A tryptophan sits toward one end of this site on nitrogen regulatory protein P-II 1 from Eubacteriales, on a surface that runs across several strands to a helix. The binder is a 78-residue minibinder.

Target sequence: MKKIEAIVRPEQIEILKDALLKAKINGITINQVFGCGNQYGWTEYHRGTEIIMNTLPKVEFKIVVPDDRLEEIISIIVQNSQTGEVGDGKIFVTEVIDCIRIRSGERGNAAL

Starting binder: SRPGETEEEREARIARQNLRSMRAIFKFFGNGSAQEIAILKVIYERFKDSPLLSEEDKELLRELLRNAKVGPGTVTID

A model of the two together, with the target as the first chain:
Amino acid sequence: MKKIEAIVRPEQIEILKDALLKAKINGITINQVFGCGNQYGWTEYHRGTEIIMNTLPKVEFKIVVPDDRLEEIISIIVQNSQTGEVGDGKIFVTEVIDCIRIRSGERGNAAL
Amino acid sequence: SRPGETEEEREARIARQNLRSMRAIFKFFGNGSAQEIAILKVIYERFKDSPLLSEEDKELLRELLRNAKVGPGTVTID
Repeated sequence: MKKIEAIVRPEQIEILKDALLKAKINGITINQVFGCGNQYGWTEYHRGTEIIMNTLPKVEFKIVVPDDRLEEIISIIVQNSQTGEVGDGKIFVTEVIDCIRIRSGERGNAAL
Repeated sequence: SRPGETEEEREARIARQNLRSMRAIFKFFGNGSAQEIAILKVIYERFKDSPLLSEEDKELLRELLRNAKVGPGTVTID
């Protein structure tokens, strides 16, 4: 099993969510996050406190997939989130050694 | 930065990117984070009277501030 963490533009939330559901992906977690990079920012003062405006809102999609679906799902994410511009985000892939469905005790791919 | 872009023009461009991103977040989650709302307030004070934001972007900014609320930043679809 692989965990996919995709950091994407918020404008793509609905399109990507719908594409993943159409692909029968179960268990999609969507988080509000901030991207911070070597990108565009400035410094402001608000109530006498320095504020560094160097972040942009992003969204993290977190899913776990069987190994044999990894490349299919990466392709879906890229096709539904890519603009070609700086700030399109990144996909991180990590190994998942096991998944246990709490309700049933099912393990591995059967628990997805 | 882009060729020929002033510092103020760059800041306005980044502000527009924030507004569009926050519109999508507020639409999907029904809320934002405390930090997003703080950023909106800074953008409002900086650009509410600026010619560098279009009237459409200024209206978006006002709408986002009017509807801003802090809420959970996670959705799980099972």

All structures and mutational effects here come from computational prediction, not measurement.

The binder's first helix runs from the target's W42 past P57 and P10 to I13 and I30. Its second helix lies against the target's F34, M53 and E44, and its terminal strand pairs with the target's backbone at G27, I28 and I30. Each candidate is made from, and compared with, the current lead, initially this starting design.

The first candidate, Q to E at position 17, likely binds on par with the current lead. Either side chain only grazes the target's L56, so there seems little to gain or lose.

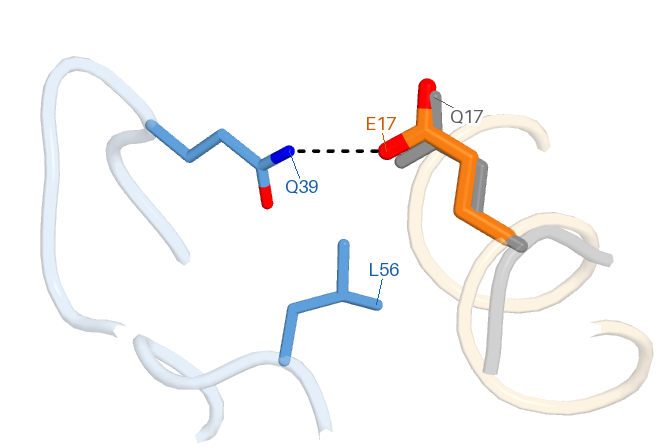
Q to E at position 17, with the old side chain gray, the new one orange, and the target's Q39 and L56 blue. In every panel, a dashed line is a polar contact in that particular model; some don't hold up in repeat predictions, and the text doesn't count them.

Carrying I to Q at position 14 and I to Y at position 25, the binder is predicted to bind far more poorly. In the first helix, I14 rests on the target's Y40 and W42, and I25 on P10, Q32 and P57. The mutant cannot be placed reliably, and this pair alone cannot tell us which mutation is responsible.

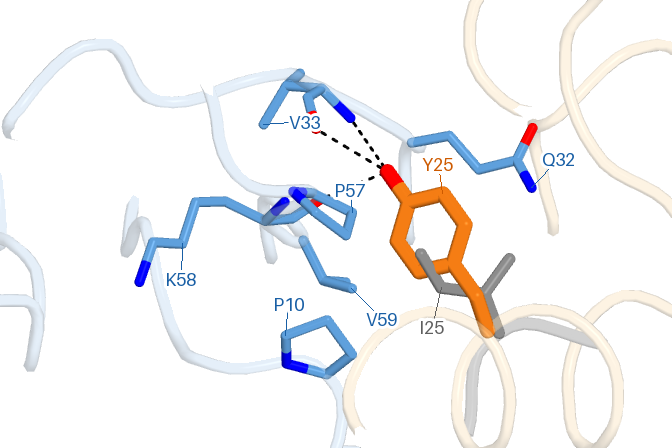
I to Y at position 25, with the target's P10, Q32, P57 and V59.

E to G at position 11 with F to W at position 29 probably impairs binding. Glycine gives up most contact with the target's W42 and may loosen the first helix. Tryptophan keeps the target's I30 and Q32 and also reaches I13, N31 and V59, but wider contact need not mean a better fit. Either mutation could be at fault.

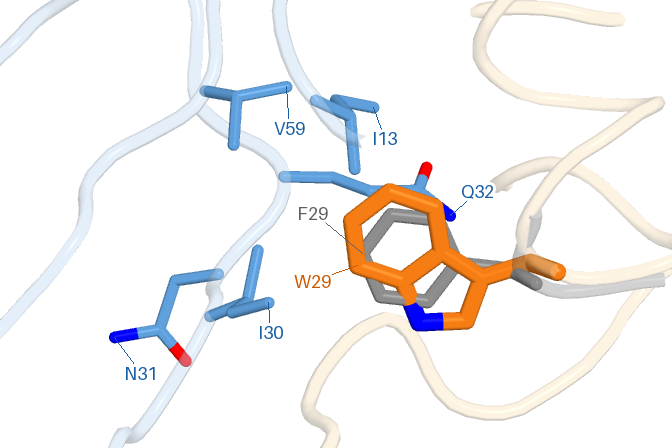
F to W at position 29, among the target's I13, I30, Q32 and V59.

F to R at position 28 likely makes a far poorer binder. The phenylalanine nestles among the target's I13, E14, K17 and I30, while the arginine mutant has no dependable modelled placement. Presumably this partly greasy patch suits a ring better than a charge.

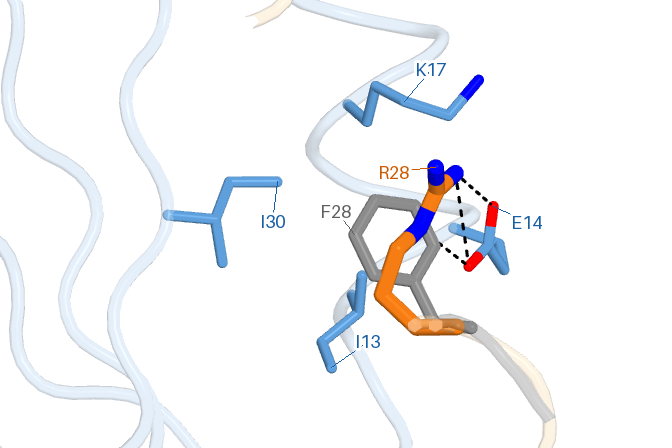
F to R at position 28, with the target's I13, E14, K17 and I30.

With S to L at position 33, predicted binding improves, and this candidate becomes the current lead. From the loop between the helices, serine hardly reaches the target's Q32 and F34, whereas leucine settles against both, plausibly burying more nonpolar surface. The binder's Q17 and F47 also gain packing on the target's L56 and W42, respectively.

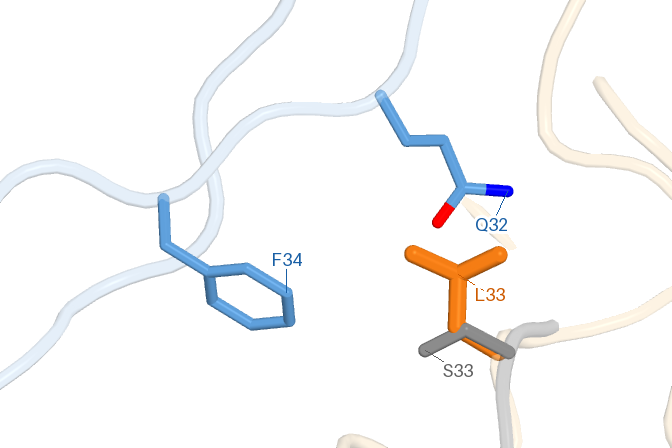
S to L at position 33, beside the target's Q32 and F34.

I to Y at position 77 probably weakens binding. This strand residue keeps its backbone pairing and its contact with the target's K17, and even adds I30, but the binder's L33 comes away from the target's F34. The larger ring may shift how the binder sits.

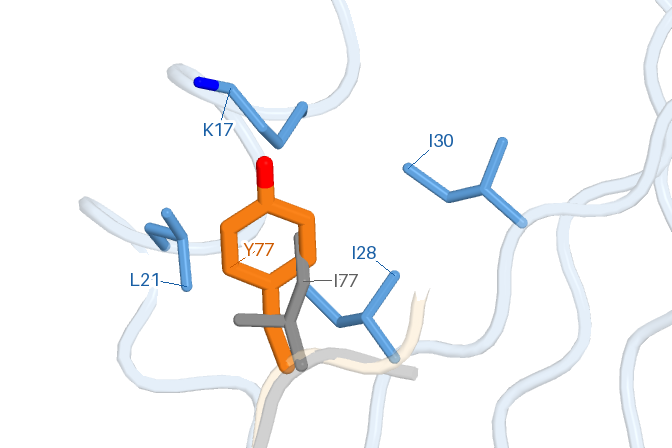
I to Y at position 77, with the target's K17, L21, I28 and I30.

R to K at position 20 likely leaves the binder level with the current lead. Lysine lies closer against the target's E11, but both residues offer it a positive charge from the first helix. Arginine stays.

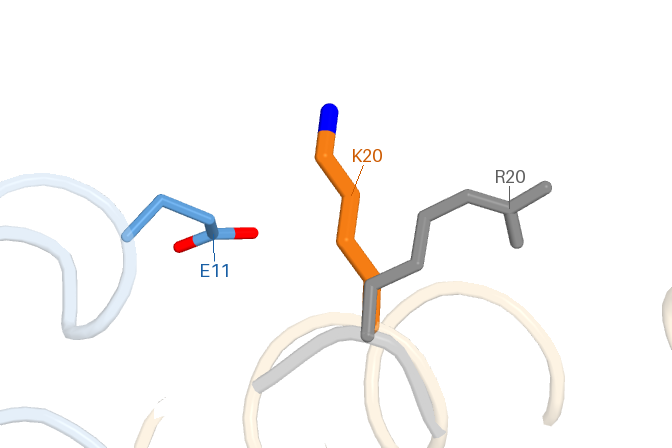
R to K at position 20, near the target's E11.

Carrying I to L at position 43, the binder is expected to bind about as before. Both isomers meet the target's M53 from the second helix, and the binder's F47 leaves the target's W42 at no evident cost. The current lead stands.

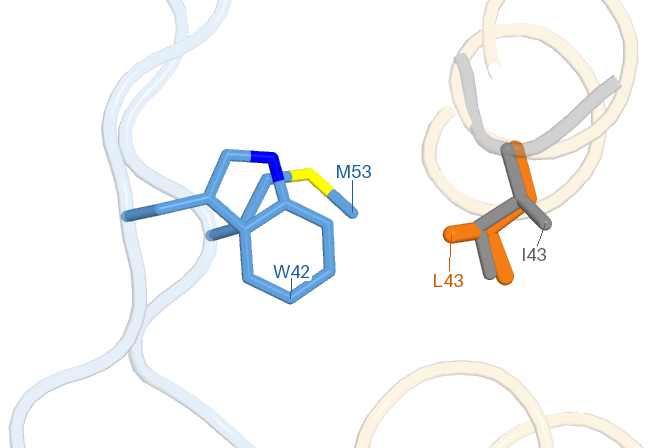
I to L at position 43, with the target's W42 and M53.

V to I at position 42 probably makes no difference to binding and is not kept. The larger side chain rests on the same target residues, E44 and M53, while some packing elsewhere gives way and a hydrogen bond to the target's G41 returns.

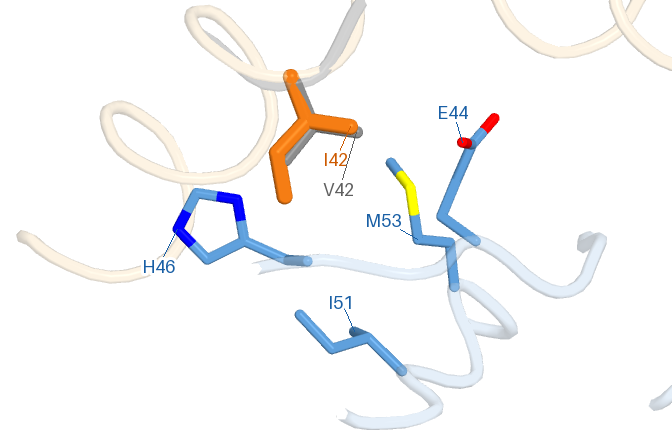
V to I at position 42, with the target's E44, H46, I51 and M53.

F to A at position 28 with E to R at position 36 likely gives a poorer binder. Alanine retains only the target's I13, giving up E14, K17 and I30. Arginine, in the second helix, keeps the target's F34 and adds hydrogen bonds to T55 and the L56 backbone, apparently without making up for the missing ring.

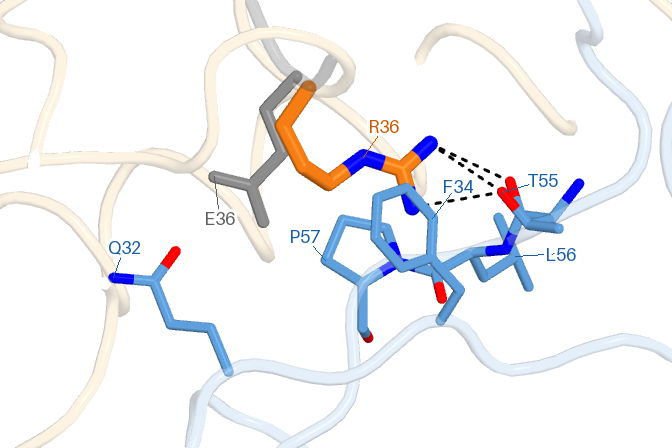
E to R at position 36, with the target's F34, T55, L56 and P57.

With S to D at position 21, predicted binding is impaired. Contact with the target's P10 and P57 survives, but the first helix now holds a carboxylate near the target's E11, making repulsion the natural suspect.

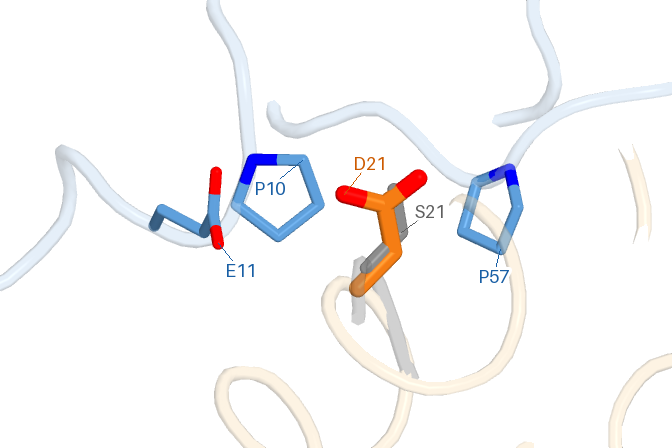
S to D at position 21, beside the target's P10, E11 and P57.

E to R at position 36, now alone, probably leaves binding unchanged and is not retained. Arginine again reaches beyond the target's F34 to T55, L56 and P57, yet its hydrogen bonds bring no apparent benefit. This points to removal of the binder's F28 as the cost in the earlier pair.

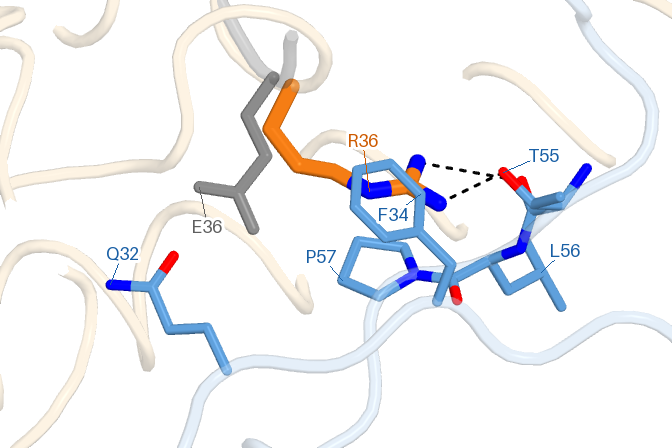
E to R at position 36, near the target's Q32, F34, T55 and L56.

A to Y at position 24 likely makes a better binder, and it becomes the current lead. Tyrosine meets the target's P10 and E11 as alanine does, perhaps covering them more fully. Along the same helix, the binder's N18 gains contact with the target's P57 as I25 loses it, and S21 hydrogen bonds to the target's E11.

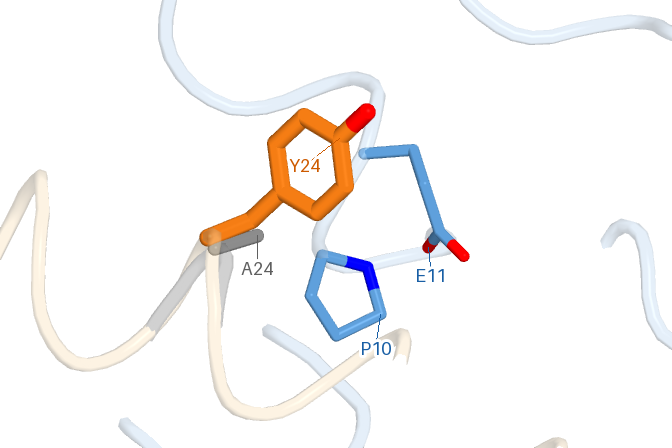
A to Y at position 24, with the target's P10 and E11.

Carrying D to L at position 78, the binder is unchanged in predicted binding, so aspartate stays. This terminal residue only skims the target, at N26 and G27 before and G27 after, leaving leucine little to bury.

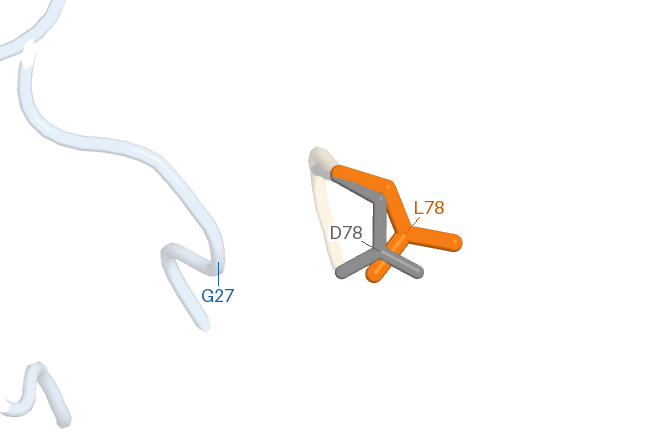
D to L at position 78, near the target's G27.

I to Q at position 14 by itself probably has no real effect on binding and is not adopted. Packing on the target's W42 gives way to glancing contacts with Q39, G41, W42 and L56. That tolerance implicates tyrosine at position 25 in the earlier large loss, although the current lead has changed since.

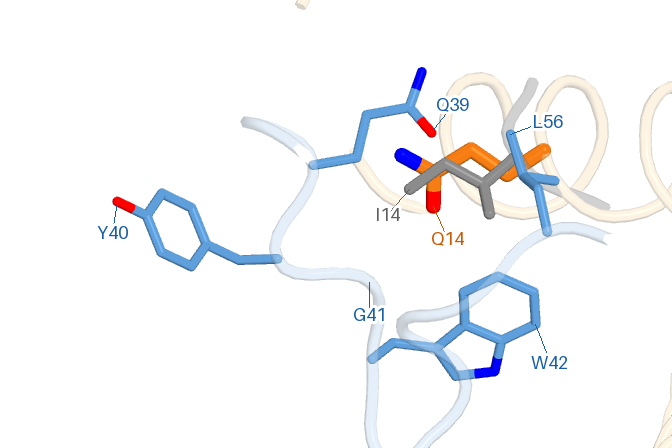
I to Q at position 14, with the target's Q39, G41, W42 and L56.

Y to P at position 24 is likely on par with the current lead, which keeps tyrosine. Proline still lies against the target's P10 and E11, although the binder's S21 loses its hold on both. An aromatic ring thus seems unnecessary here. The contacts do not explain why proline is tolerated within a helix.

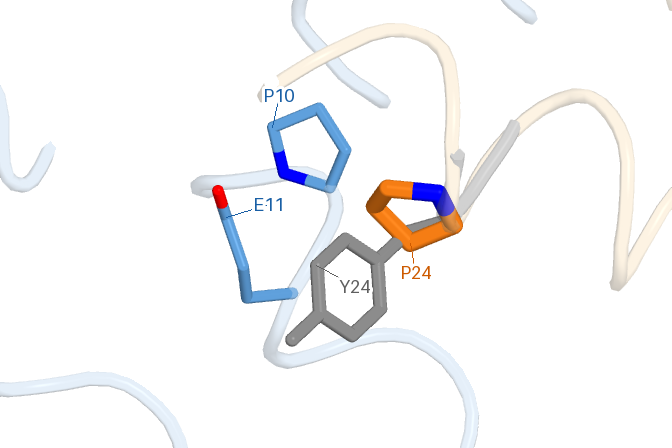
Y to P at position 24, beside the target's P10 and E11.

With E to A at position 36 and A to L at position 38, modelled binding improves, and both mutations enter the current lead. Alanine at 36 sheds a charge while staying against the target's F34. At 38, alanine scarcely reaches the target's I51, while leucine leans on both I51 and H46. That added packing is an attractive explanation, but neither mutation is tested alone.

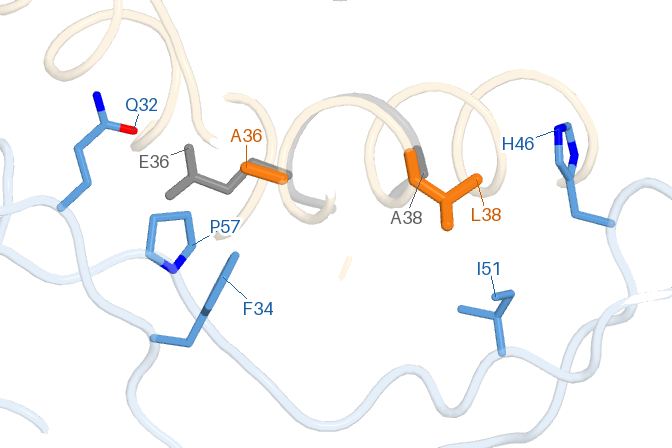
E to A at position 36 and A to L at position 38, with the target's F34, H46 and I51.

E to D at position 11 with F to R at position 28 probably impairs binding. Aspartate preserves contact with the target's W42. Arginine forms a salt bridge with the target's E14, but loses I30 and sits near the positive K17. Earlier results make arginine the likelier cause, though aspartate may contribute.

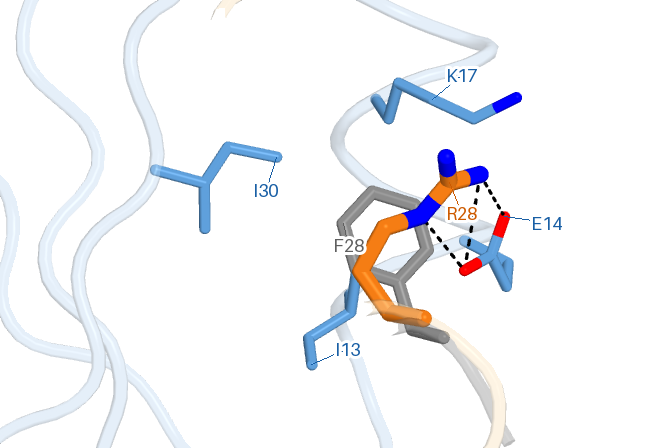
F to R at position 28, among the target's I13, E14, K17 and I30.

The best design overall carries S to L at position 33, A to Y at position 24, E to A at position 36 and A to L at position 38. It is predicted to bind far better than the start, with a confidently modelled interface.

Final binder: SRPGETEEEREARIARQNLRSMRYIFKFFGNGLAQAILILKVIYERFKDSPLLSEEDKELLRELLRNAKVGPGTVTID

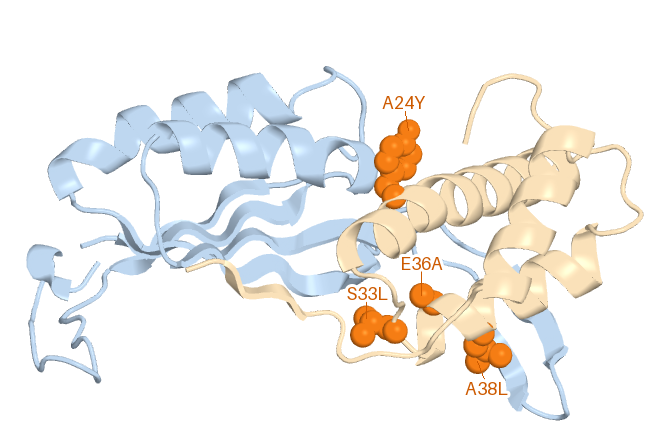
The final complex, with the target pale blue, the binder pale orange, and side chains that differ from the start as orange spheres.

For this target, the predictions favor nonpolar coverage alongside a backbone-paired strand. The binder's first helix does best with phenylalanine at 28 against the target's I13 and I30, probably isoleucine at 25, and something larger than alanine at 24 over the target's P10 and E11. Leucine at 33 suits the target's Q32 and F34, and leucine at 38, accompanied by alanine at 36, suits its H46 and I51. Binder positions 42 and 43 accept similar aliphatic residues against the target's M53.

The predictions disfavor arginine or alanine at binder position 28, aspartate at 21 near the target's E11, and tyrosine at 77 and probably 25. Extra hydrogen bonds from position 36, and the swaps tried at peripheral positions 17, 20 and 78, offer no expected gain.